Target, plasmid stabilization system protein from Pirellulaceae: MATLVVSPSAQQDLTDIFDYIARDKPVAAAMWIEKVEQKCRRIAATPDVGEARPEYGSDIRSSIIGRYVIFHRTIVGGIEVVRVIAGDRDIRSI

Starting nanobody, numbered sequentially along the chain: AVQLQASGGGFVQPGGSLRLSCAASGFTSSDYTLGWFRQAPGKEREFVSAIARFLGLAYYADSVKGRFTISRDNSKNTVYLQMNSLRAEDTATYYCAAFRLEEEDDEPYMYWGQGTQVTVSS

Computed backbone of the complex, before any changes:
Amino acid sequence: MATLVVSPSAQQDLTDIFDYIARDKPVAAAMWIEKVEQKCRRIAATPDVGEARPEYGSDIRSSIIGRYVIFHRTIVGGIEVVRVIAGDRDIRSI
Amino acid sequence: AVQLQASGGGFVQPGGSLRLSCAASGFTSSDYTLGWFRQAPGKEREFVSAIARFLGLAYYADSVKGRFTISRDNSKNTVYLQMNSLRAEDTATYYCAAFRLEEEDDEPYMYWGQGTQVTVSS
């Protein structure tokens, strides 16, 4: 199994997204957990997927999950999830 | 065969605590997101808590945040729910579940346990 590490900022991002969805649709929020889990595992297995984002860091890449963007970087044996941000935001820094 | 066996329910006064356990057999529980749901009579089953399989994060319904804690012990193939500061509205049958989305699926692969009754009454 490839290594998955979640930064403190990404942990908060994921919790905030869950809470946002669960306010109106708690079952959908629970299923969203699994969509994120599966996406992160797939990225970790092939860490060069996604769009290179050198403006945020030389090893930063982004991948899309629904309306959100997962920012990740390669680490030994897998990836670190750096941030998870709504795709309609103008992101100048992470 | 896949089985989930929930236990630990009972009667407790408001403000009390209970710890639920759910032992899995027939599959490796670390391959699944594990969760707790509950259903009061005449109501729909609702989400309580889940602990993710890969990232390891715990998630909670608003109604239980700060009072309930989910945890897992992969060596015992078991998920737990520590319930503190219990209220009358927590009265329900509690079900454990193991679930995951398979690649490209929009529908989860779910296993349900038998329920354990929690009754919070003065």
């Amino acid at each position: 199994m490839a290594t998955l590490v979640v930064s403190p900022s990404a942990q908060q991002d994921l919790t905030d997204i869950f809470d946002y969805i669960a306010r109106d649709k708690p079952v959908a929020a629970a299923m969203w957990i699994e969509k994120v889990e599966q996406k992160c595992r797939r990225i970790a297995a092939t860490p060069d997927v996604g769009e290179a984002r050198p403006e945020y860091g030389s090893d930063i890449r982004s991948s899309i999950i629904g309306r959100y963007v997962i920012f990740h970087r390669t680490i030994v044996g897998g990836i670190e999830v750096v941030r998870v941000i709504a795709g309609d935001r103008d992101i100048r820094s992470i | 065969a896949v089985q989930l066996q929930a236990s630990g329910g009972g009667f407790v006064q408001p403000g009390g605590s209970l710890r639920l356990s759910c032992a899995a057999s027939g599959f490796t529980s670390s391959d699944y997101t594990l969760g707790w749901f509950r259903q009061a009579p005449g109501k729909e089953r609702e989400f309580v808590s889940a602990i993710a399989r890969f990232l390891g994060l715990a998630y909670y319904a608003d109604s239980v945040k700060g009072r309930f804690t989910i945890s897992r012990d992969n060596s015992k193939n078991t998920v737990y729910l520590q319930m503190n500061s219990l209220r009358a509205e927590d009265t329900a049958t509690y079900y454990c579940a193991a679930f995951r989305l398979e690649e490209e699926d929009d529908e989860p692969y779910m296993y349900w346990g038998q329920g354990t009754q929690v009754t919070v009454s003065s």

All structures and binding effects described here are computed, not measured.

## Mutant 1

The binder's T33 hydrogen-bonds to target E34, R53 forms a salt bridge with the same glutamate, and F54 rests on target E37 and R41. What is T33→Y + R53→T + F54→M likely to do to binding?

Result: It is predicted to diminish it. M54 adds target L4, but both bonds to E34 disappear, as does one from binder L101. Losing these polar anchors probably outweighs the gain. The starting design remains the baseline.

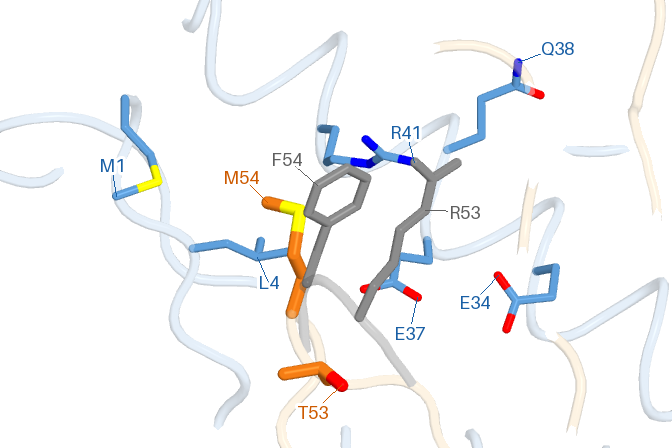
F54→M and R53→T near target L4, E34, E37 and R41, with old side chains gray, new ones orange and target residues blue. Each close-up shows one of several predicted models, with close polar atoms joined by dashes; only those that persist from model to model count as bonds in the text.

## Mutant 2

In CDR2, F54 touches target E37 and R41, and L55 meets target L4, V6, E37 and C40. In CDR3, R100 grazes target E34. Does F54→Y + L55→M + R100→L strengthen the binder's hold?

Result: Yes, predicted binding strengthens, although binder R53 loses its salt bridge. Y54 adds target M1 and L4 and hydrogen-bonds to the backbone of A2. M55 extends to target L14 and V36, L100 stays peripheral, and binder D31 engages target Q38 and R41. The new hydroxyl and fuller hydrophobic packing plausibly help, though neither is tested alone. All three changes enter the baseline.

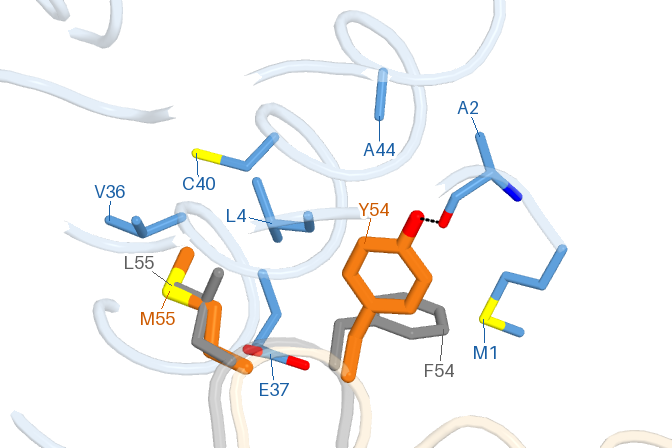
L55→M and F54→Y among target M1, A2, L4, V36 and E37.

## Mutant 3

Binder D31 bonds with target Q38 and R41, R53 skims target E37, and P108 lies against target M31, E34 and K35. Should D31→S + R53→A + P108→D be avoided?

Result: Not necessarily; it is predicted to be neutral. S31 hydrogen-bonds to target R41 and D108 pairs with target K35, perhaps offsetting contacts lost at target L14 and E34. The baseline stays.

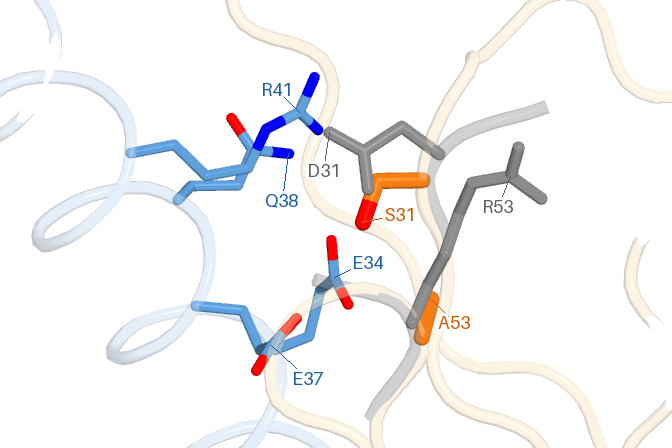
D31→S and R53→A beside target E37, Q38 and R41.

## Mutant 4

Binder M55 fills a largely hydrophobic pocket formed by target L4, V6, L14, V36, E37 and C40, while P108 touches target M31, E34 and K35. Would M55→I + P108→L count as affinity-maturing?

Result: No, it erodes predicted affinity. I55 reaches only target V6 and E37, and L108 loses target K35. Isoleucine, shorter and branched near the backbone, probably leaves the pocket underfilled.

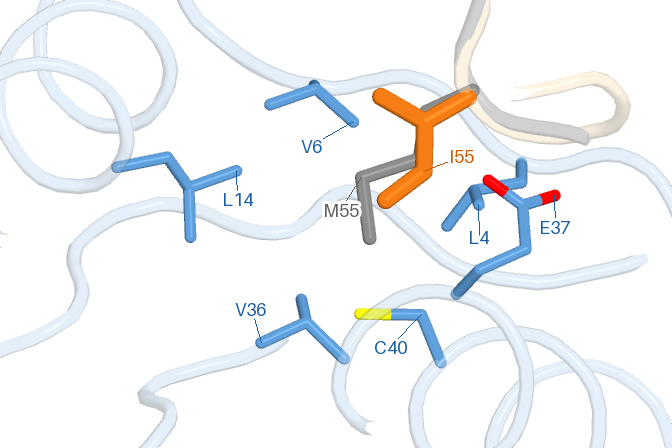
M55→I among target L4, V6, L14, V36, E37 and C40.

## Mutant 5

Binder Y54 touches target L4 and bonds to the backbone of A2, while L57 sits on target Q11 and L14. How is Y54→F + L57→F likely to affect binding?

Result: It is expected to weaken it. F57 gains target V6, but F54 loses both the A2 bond and the L4 contact. This suggests the hydroxyl is useful, although the bulkier F57 may share the blame.

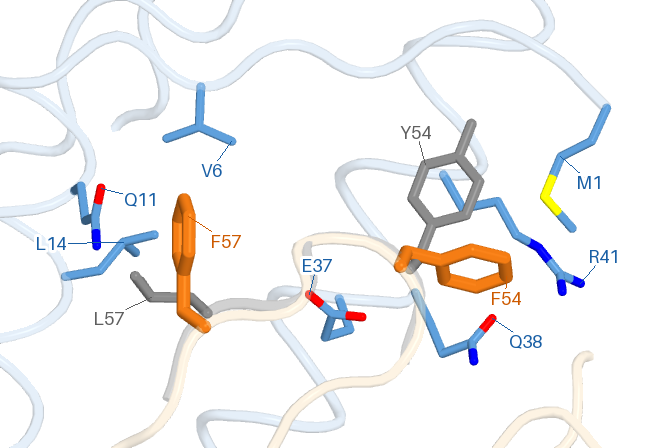
Y54→F and L57→F near target M1, V6, Q11 and L14.

## Mutant 6

Binder D31 engages target Q38 and R41, L57 touches target Q11 and L14, and L101 lies along target E34, K35 and Q38. Does D31→E + L57→V + L101→V tighten the binder's grip?

Result: No, modelled binding stays roughly where it was. E31 keeps the salt bridge to target R41, both valines make only faint contact, and binder Y59 picks up target L14. Neither leucine seems essential, but the baseline is unchanged.

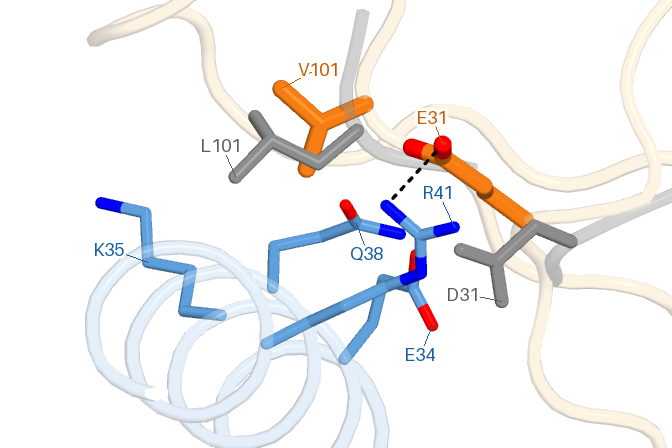
D31→E and L101→V beside target E34, K35, Q38 and R41.

## Mutant 7

Binder R53 grazes target E37, M55 occupies the pocket, and F99 covers target A30, M31 and E34. Should R53→K + M55→E + F99→W be avoided?

Result: Yes, predicted binding drops sharply. K53 pairs with target E34 and W99 bonds to the backbone of target A30, but E55 retains only target V6, and binder D31 loses its partners. The cost of putting a charge in a greasy pocket is a likely cause.

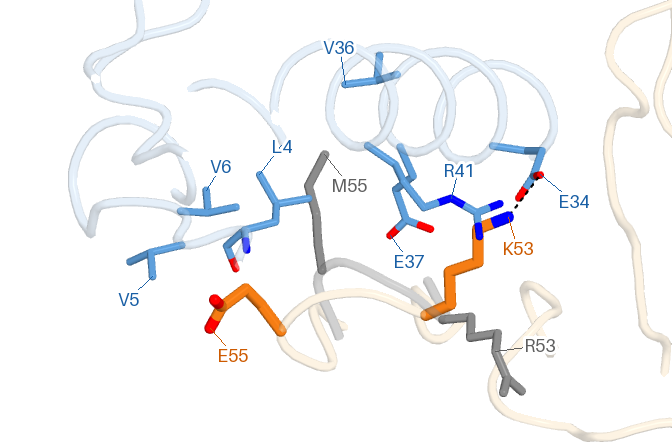
M55→E and R53→K near target V6, E34, E37 and R41.

## Mutant 8

Binder M55 and F99 supply nonpolar surface to the pocket and to target A30 and M31, respectively. Would M55→N + F99→N mature affinity?

Result: No, expected affinity falls steeply. The binder cannot be placed reliably on the target, so there are no new contacts to interpret. Small polar amides presumably replace these hydrophobic anchors poorly.

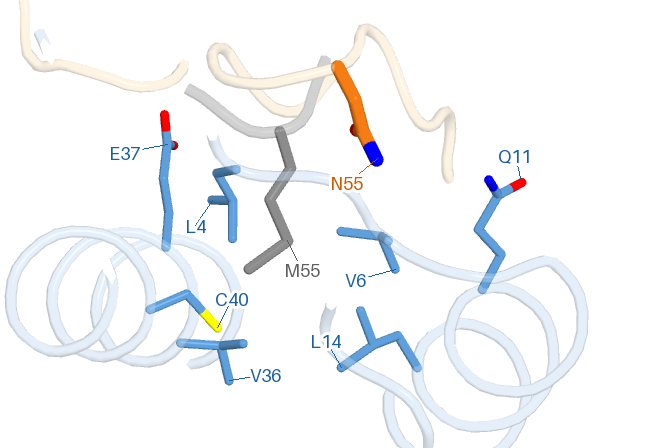
M55→N with target L4, V6, L14, V36 and C40.

## Mutant 9

In CDR1, D31 bonds with target Q38 and R41, and T33 touches target I33 and hydrogen-bonds to E34. Binder M55 fills the pocket. What is D31→S + T33→V + M55→F likely to do to binding?

Result: It is predicted to diminish it greatly. S31 keeps only target Q38, and V33 touches target A30 and E34 without hydrogen bonds. F55 meets the same residues as methionine. The missing threonine hydroxyl, an awkward fit of the rigid ring, or both could be responsible.

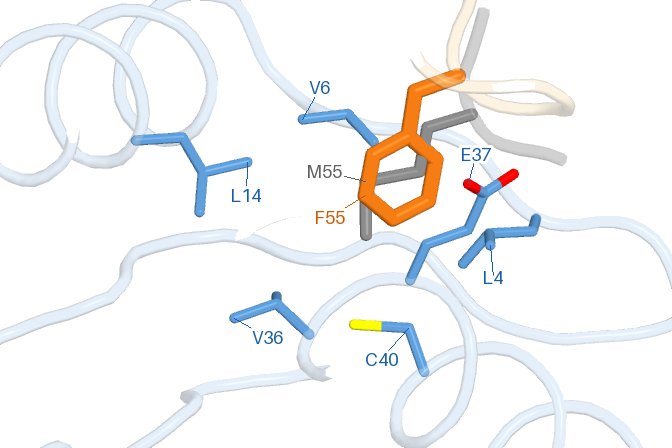
M55→F among target L4, V6, L14, V36, E37 and C40.

## Mutant 10

Binder D31 pairs with target R41, Y54 reaches target A2 and L4, and L101 spans target E34, K35 and Q38. Does D31→N + Y54→F + L101→K strengthen the hold?

Result: No, computed binding gets weaker. N31 cannot form the salt bridge, F54 again loses target A2 and L4, and K101 gives up target Q38. The lysine also sits against target K35, where like charges may add to the cost.

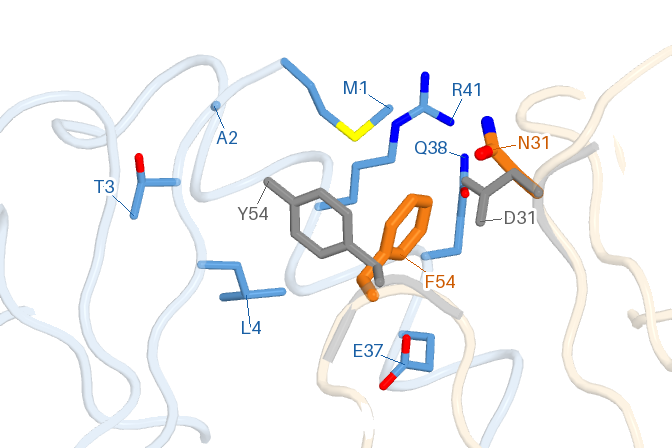
Y54→F and D31→N near target A2, L4, Q38 and R41.

## Mutant 11

Binder D31 forms a salt bridge with target R41, while Y54 stretches from that arginine to target M1, A2 and L4. Should D31→S + Y54→D be avoided?

Result: Not necessarily; the prediction is neutral, and the baseline stays. S31 still touches target Q38 and R41. D54 loses the target's N-terminal residues but takes over the salt bridge to R41, which may compensate despite the nearby negative charge of target E37.

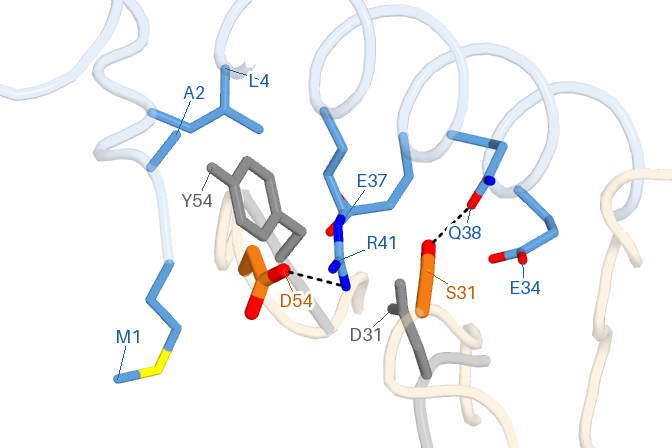
Y54→D and D31→S beside target L4, E37, Q38 and R41.

## Mutant 12

Binder T33 hydrogen-bonds to target E34, Y54 bonds to target A2 and E37, and F99 covers target A30, M31 and E34. Would T33→Y + Y54→L + F99→S be considered affinity-maturing?

Result: No, predicted affinity erodes badly. Y33 touches target E34 and E37 without hydrogen bonds, L54 keeps only target R41, and S99 bonds to target E34 but leaves A30 and M31. The losses across all three loops probably add up.

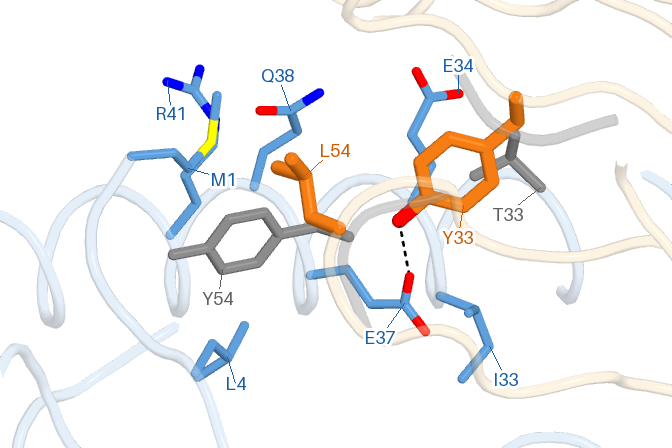
Y54→L and T33→Y near target I33, E34, E37 and R41.

## Mutant 13

Binder Y32 brushes target E34, A52 scarcely reaches target I33 and E37, and F99 rests on target A30, M31 and E34. What is the likely effect of Y32→K + A52→H + F99→W?

Result: Predicted binding falls steeply. K32 finds no stable partner, H52 presses on target I33 and E37, and W99 loses target E34. Binder T33 also loses some of its contacts, suggesting that the larger rings disturb the fit against the helix.

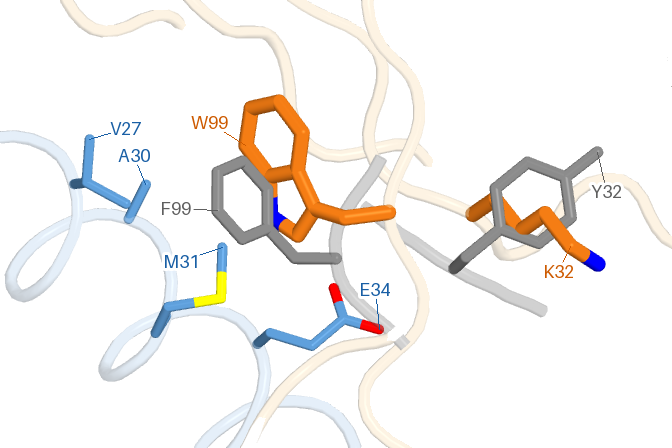
F99→W and Y32→K beside target V27, A30, M31 and E34.

## Mutant 14

Binder Y54 contacts the target's N-terminus, E37 and R41, next to binder M55 in the pocket. Does Y54→D + M55→F strengthen binding?

Result: No, modelled binding gets far weaker. D54 again trades the N-terminus for a salt bridge to target R41, and F55 keeps methionine's partners, so contacts alone explain little. Because D54 is tolerated alongside S31 in mutant 11, suspicion falls on the shape of phenylalanine.

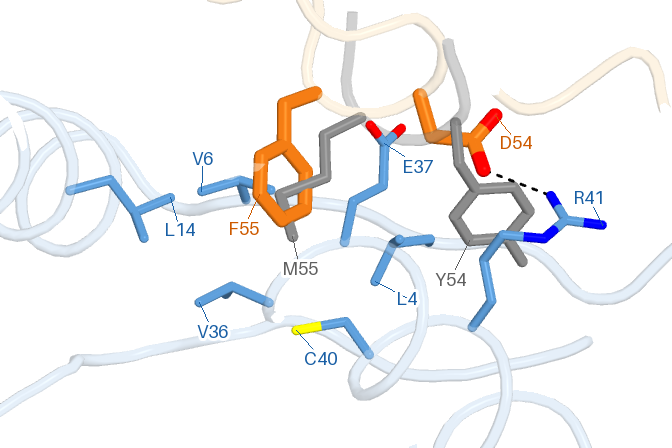
M55→F and Y54→D among target L4, V6, V36, E37 and R41.

## Mutant 15

Binder D31 holds target Q38 and R41, Y54 bonds to target A2, and L100 skims target E34. Should D31→S + Y54→E + L100→R be avoided?

Result: Yes, binding is expected to drop, even though binder R53 regains its bridge to target E34. S31 disengages, and E54 touches target R41 without the salt bridge that aspartate makes. R41 thus loses its acidic partner while binder R100 brings a positive charge close, a plausible penalty.

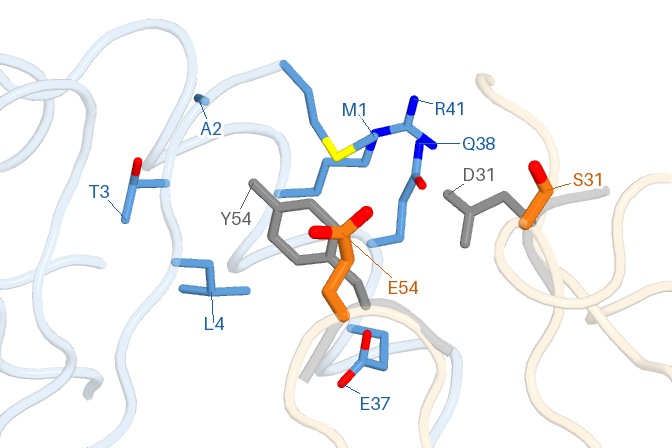
Y54→E and D31→S near target A2, L4, E37 and R41.

## Mutant 16

Binder A52 lies at the edge of contact with target I33 and E37, and F99 covers target A30, M31 and E34. Would A52→R + F99→Y mature affinity?

Result: No, computed affinity falls a long way. R52 forms salt bridges with target E34 and E37, yet Y99 keeps only target A30, and binder D31 and T33 lose contacts. As in mutant 13, added bulk may disrupt the surrounding fit, here despite complementary charge.

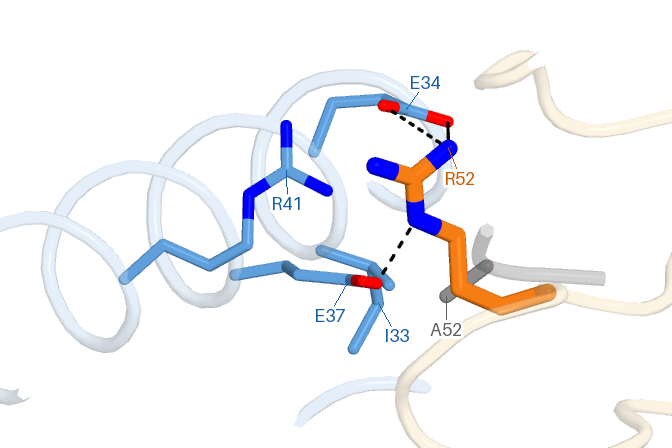
A52→R beside target I33, E34, E37 and R41.

## Mutant 17

Binder M55 sits in the pocket, and M110 leans on target V27 and M31. What is M55→K + M110→L likely to do to binding?

Result: It is expected to reduce it severely. K55 makes no lasting contact, L110 only grazes its former partners, and binder D31 and T33 loosen. The pocket appears no more hospitable to a positive charge than to a negative one.

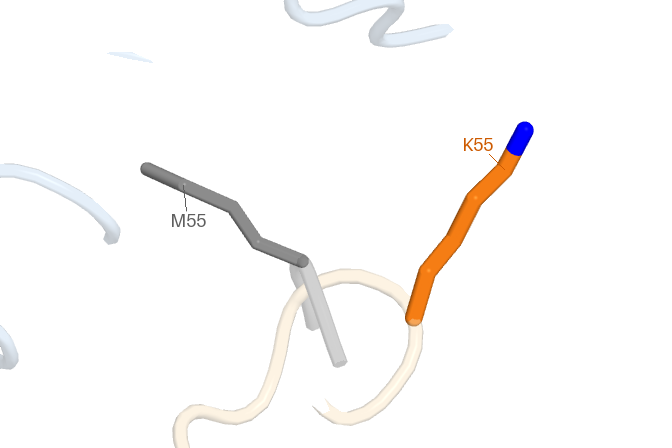
M55→K, with the old binder laid onto the new pose and no target residue close enough to draw.

## Mutant 18

Binder A52 lightly touches target I33 and E37, and R53 just reaches target E37. Does A52→T + R53→A strengthen the binder's hold?

Result: Yes, predicted binding strengthens. T52 settles against target I33 and E37 and A53 stays marginal, while binder D31 loses its bond to target Q38 and L57 leaves target L14. Threonine may fill a space too tight for histidine or arginine, though removing R53 could also contribute. Both changes are kept.

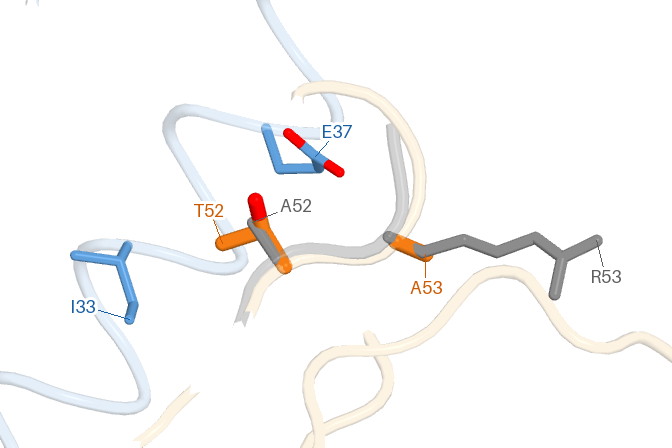
A52→T and R53→A beside target I33 and E37.

## What the target wants

The best design is mutant 18, which carries A52→T + R53→A + F54→Y + L55→M + R100→L and is predicted to bind far better than the starting nanobody.

Its sequence: AVQLQASGGGFVQPGGSLRLSCAASGFTSSDYTLGWFRQAPGKEREFVSAITAYMGLAYYADSVKGRFTISRDNSKNTVYLQMNSLRAEDTATYYCAAFLLEEEDDEPYMYWGQGTQVTVSS

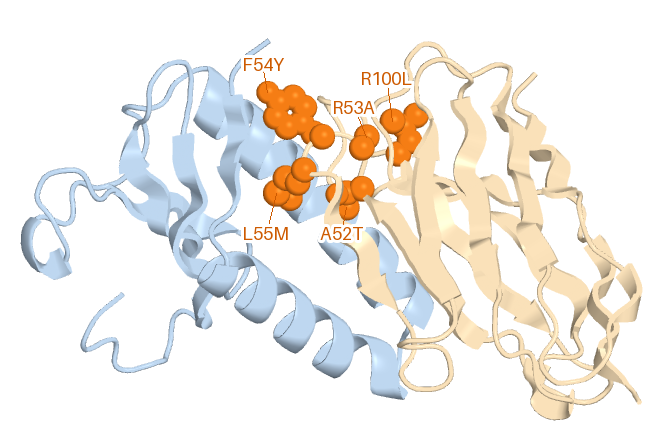
The final complex, with the target pale blue, the binder pale orange and side chains that differ from the start as orange spheres.

The predictions favor a flexible hydrophobic side chain at binder position 55, where methionine fits among target L4, V6 and V36. They favor tyrosine at 54, reaching the backbone of target A2, and a compact residue such as threonine at 52. Along the target helix, the best designs keep binder T33 hydrogen-bonded to E34 and binder F99 over A30 and M31. Target R41 seems to welcome an acidic partner at binder position 31 or 54, though mutant 3 manages with a hydrogen bond. Binder positions 53, 57, 101 and 108 appear more forgiving.

The predictions disfavor designs with charged, polar, β-branched or aromatic residues at 55, bulky residues at 52, or replacements for T33 and F99. These changes all come in combinations, so their individual effects are inferred. Overall, new salt bridges do not rescue predicted binding when the close fit to the pocket or helix is lost.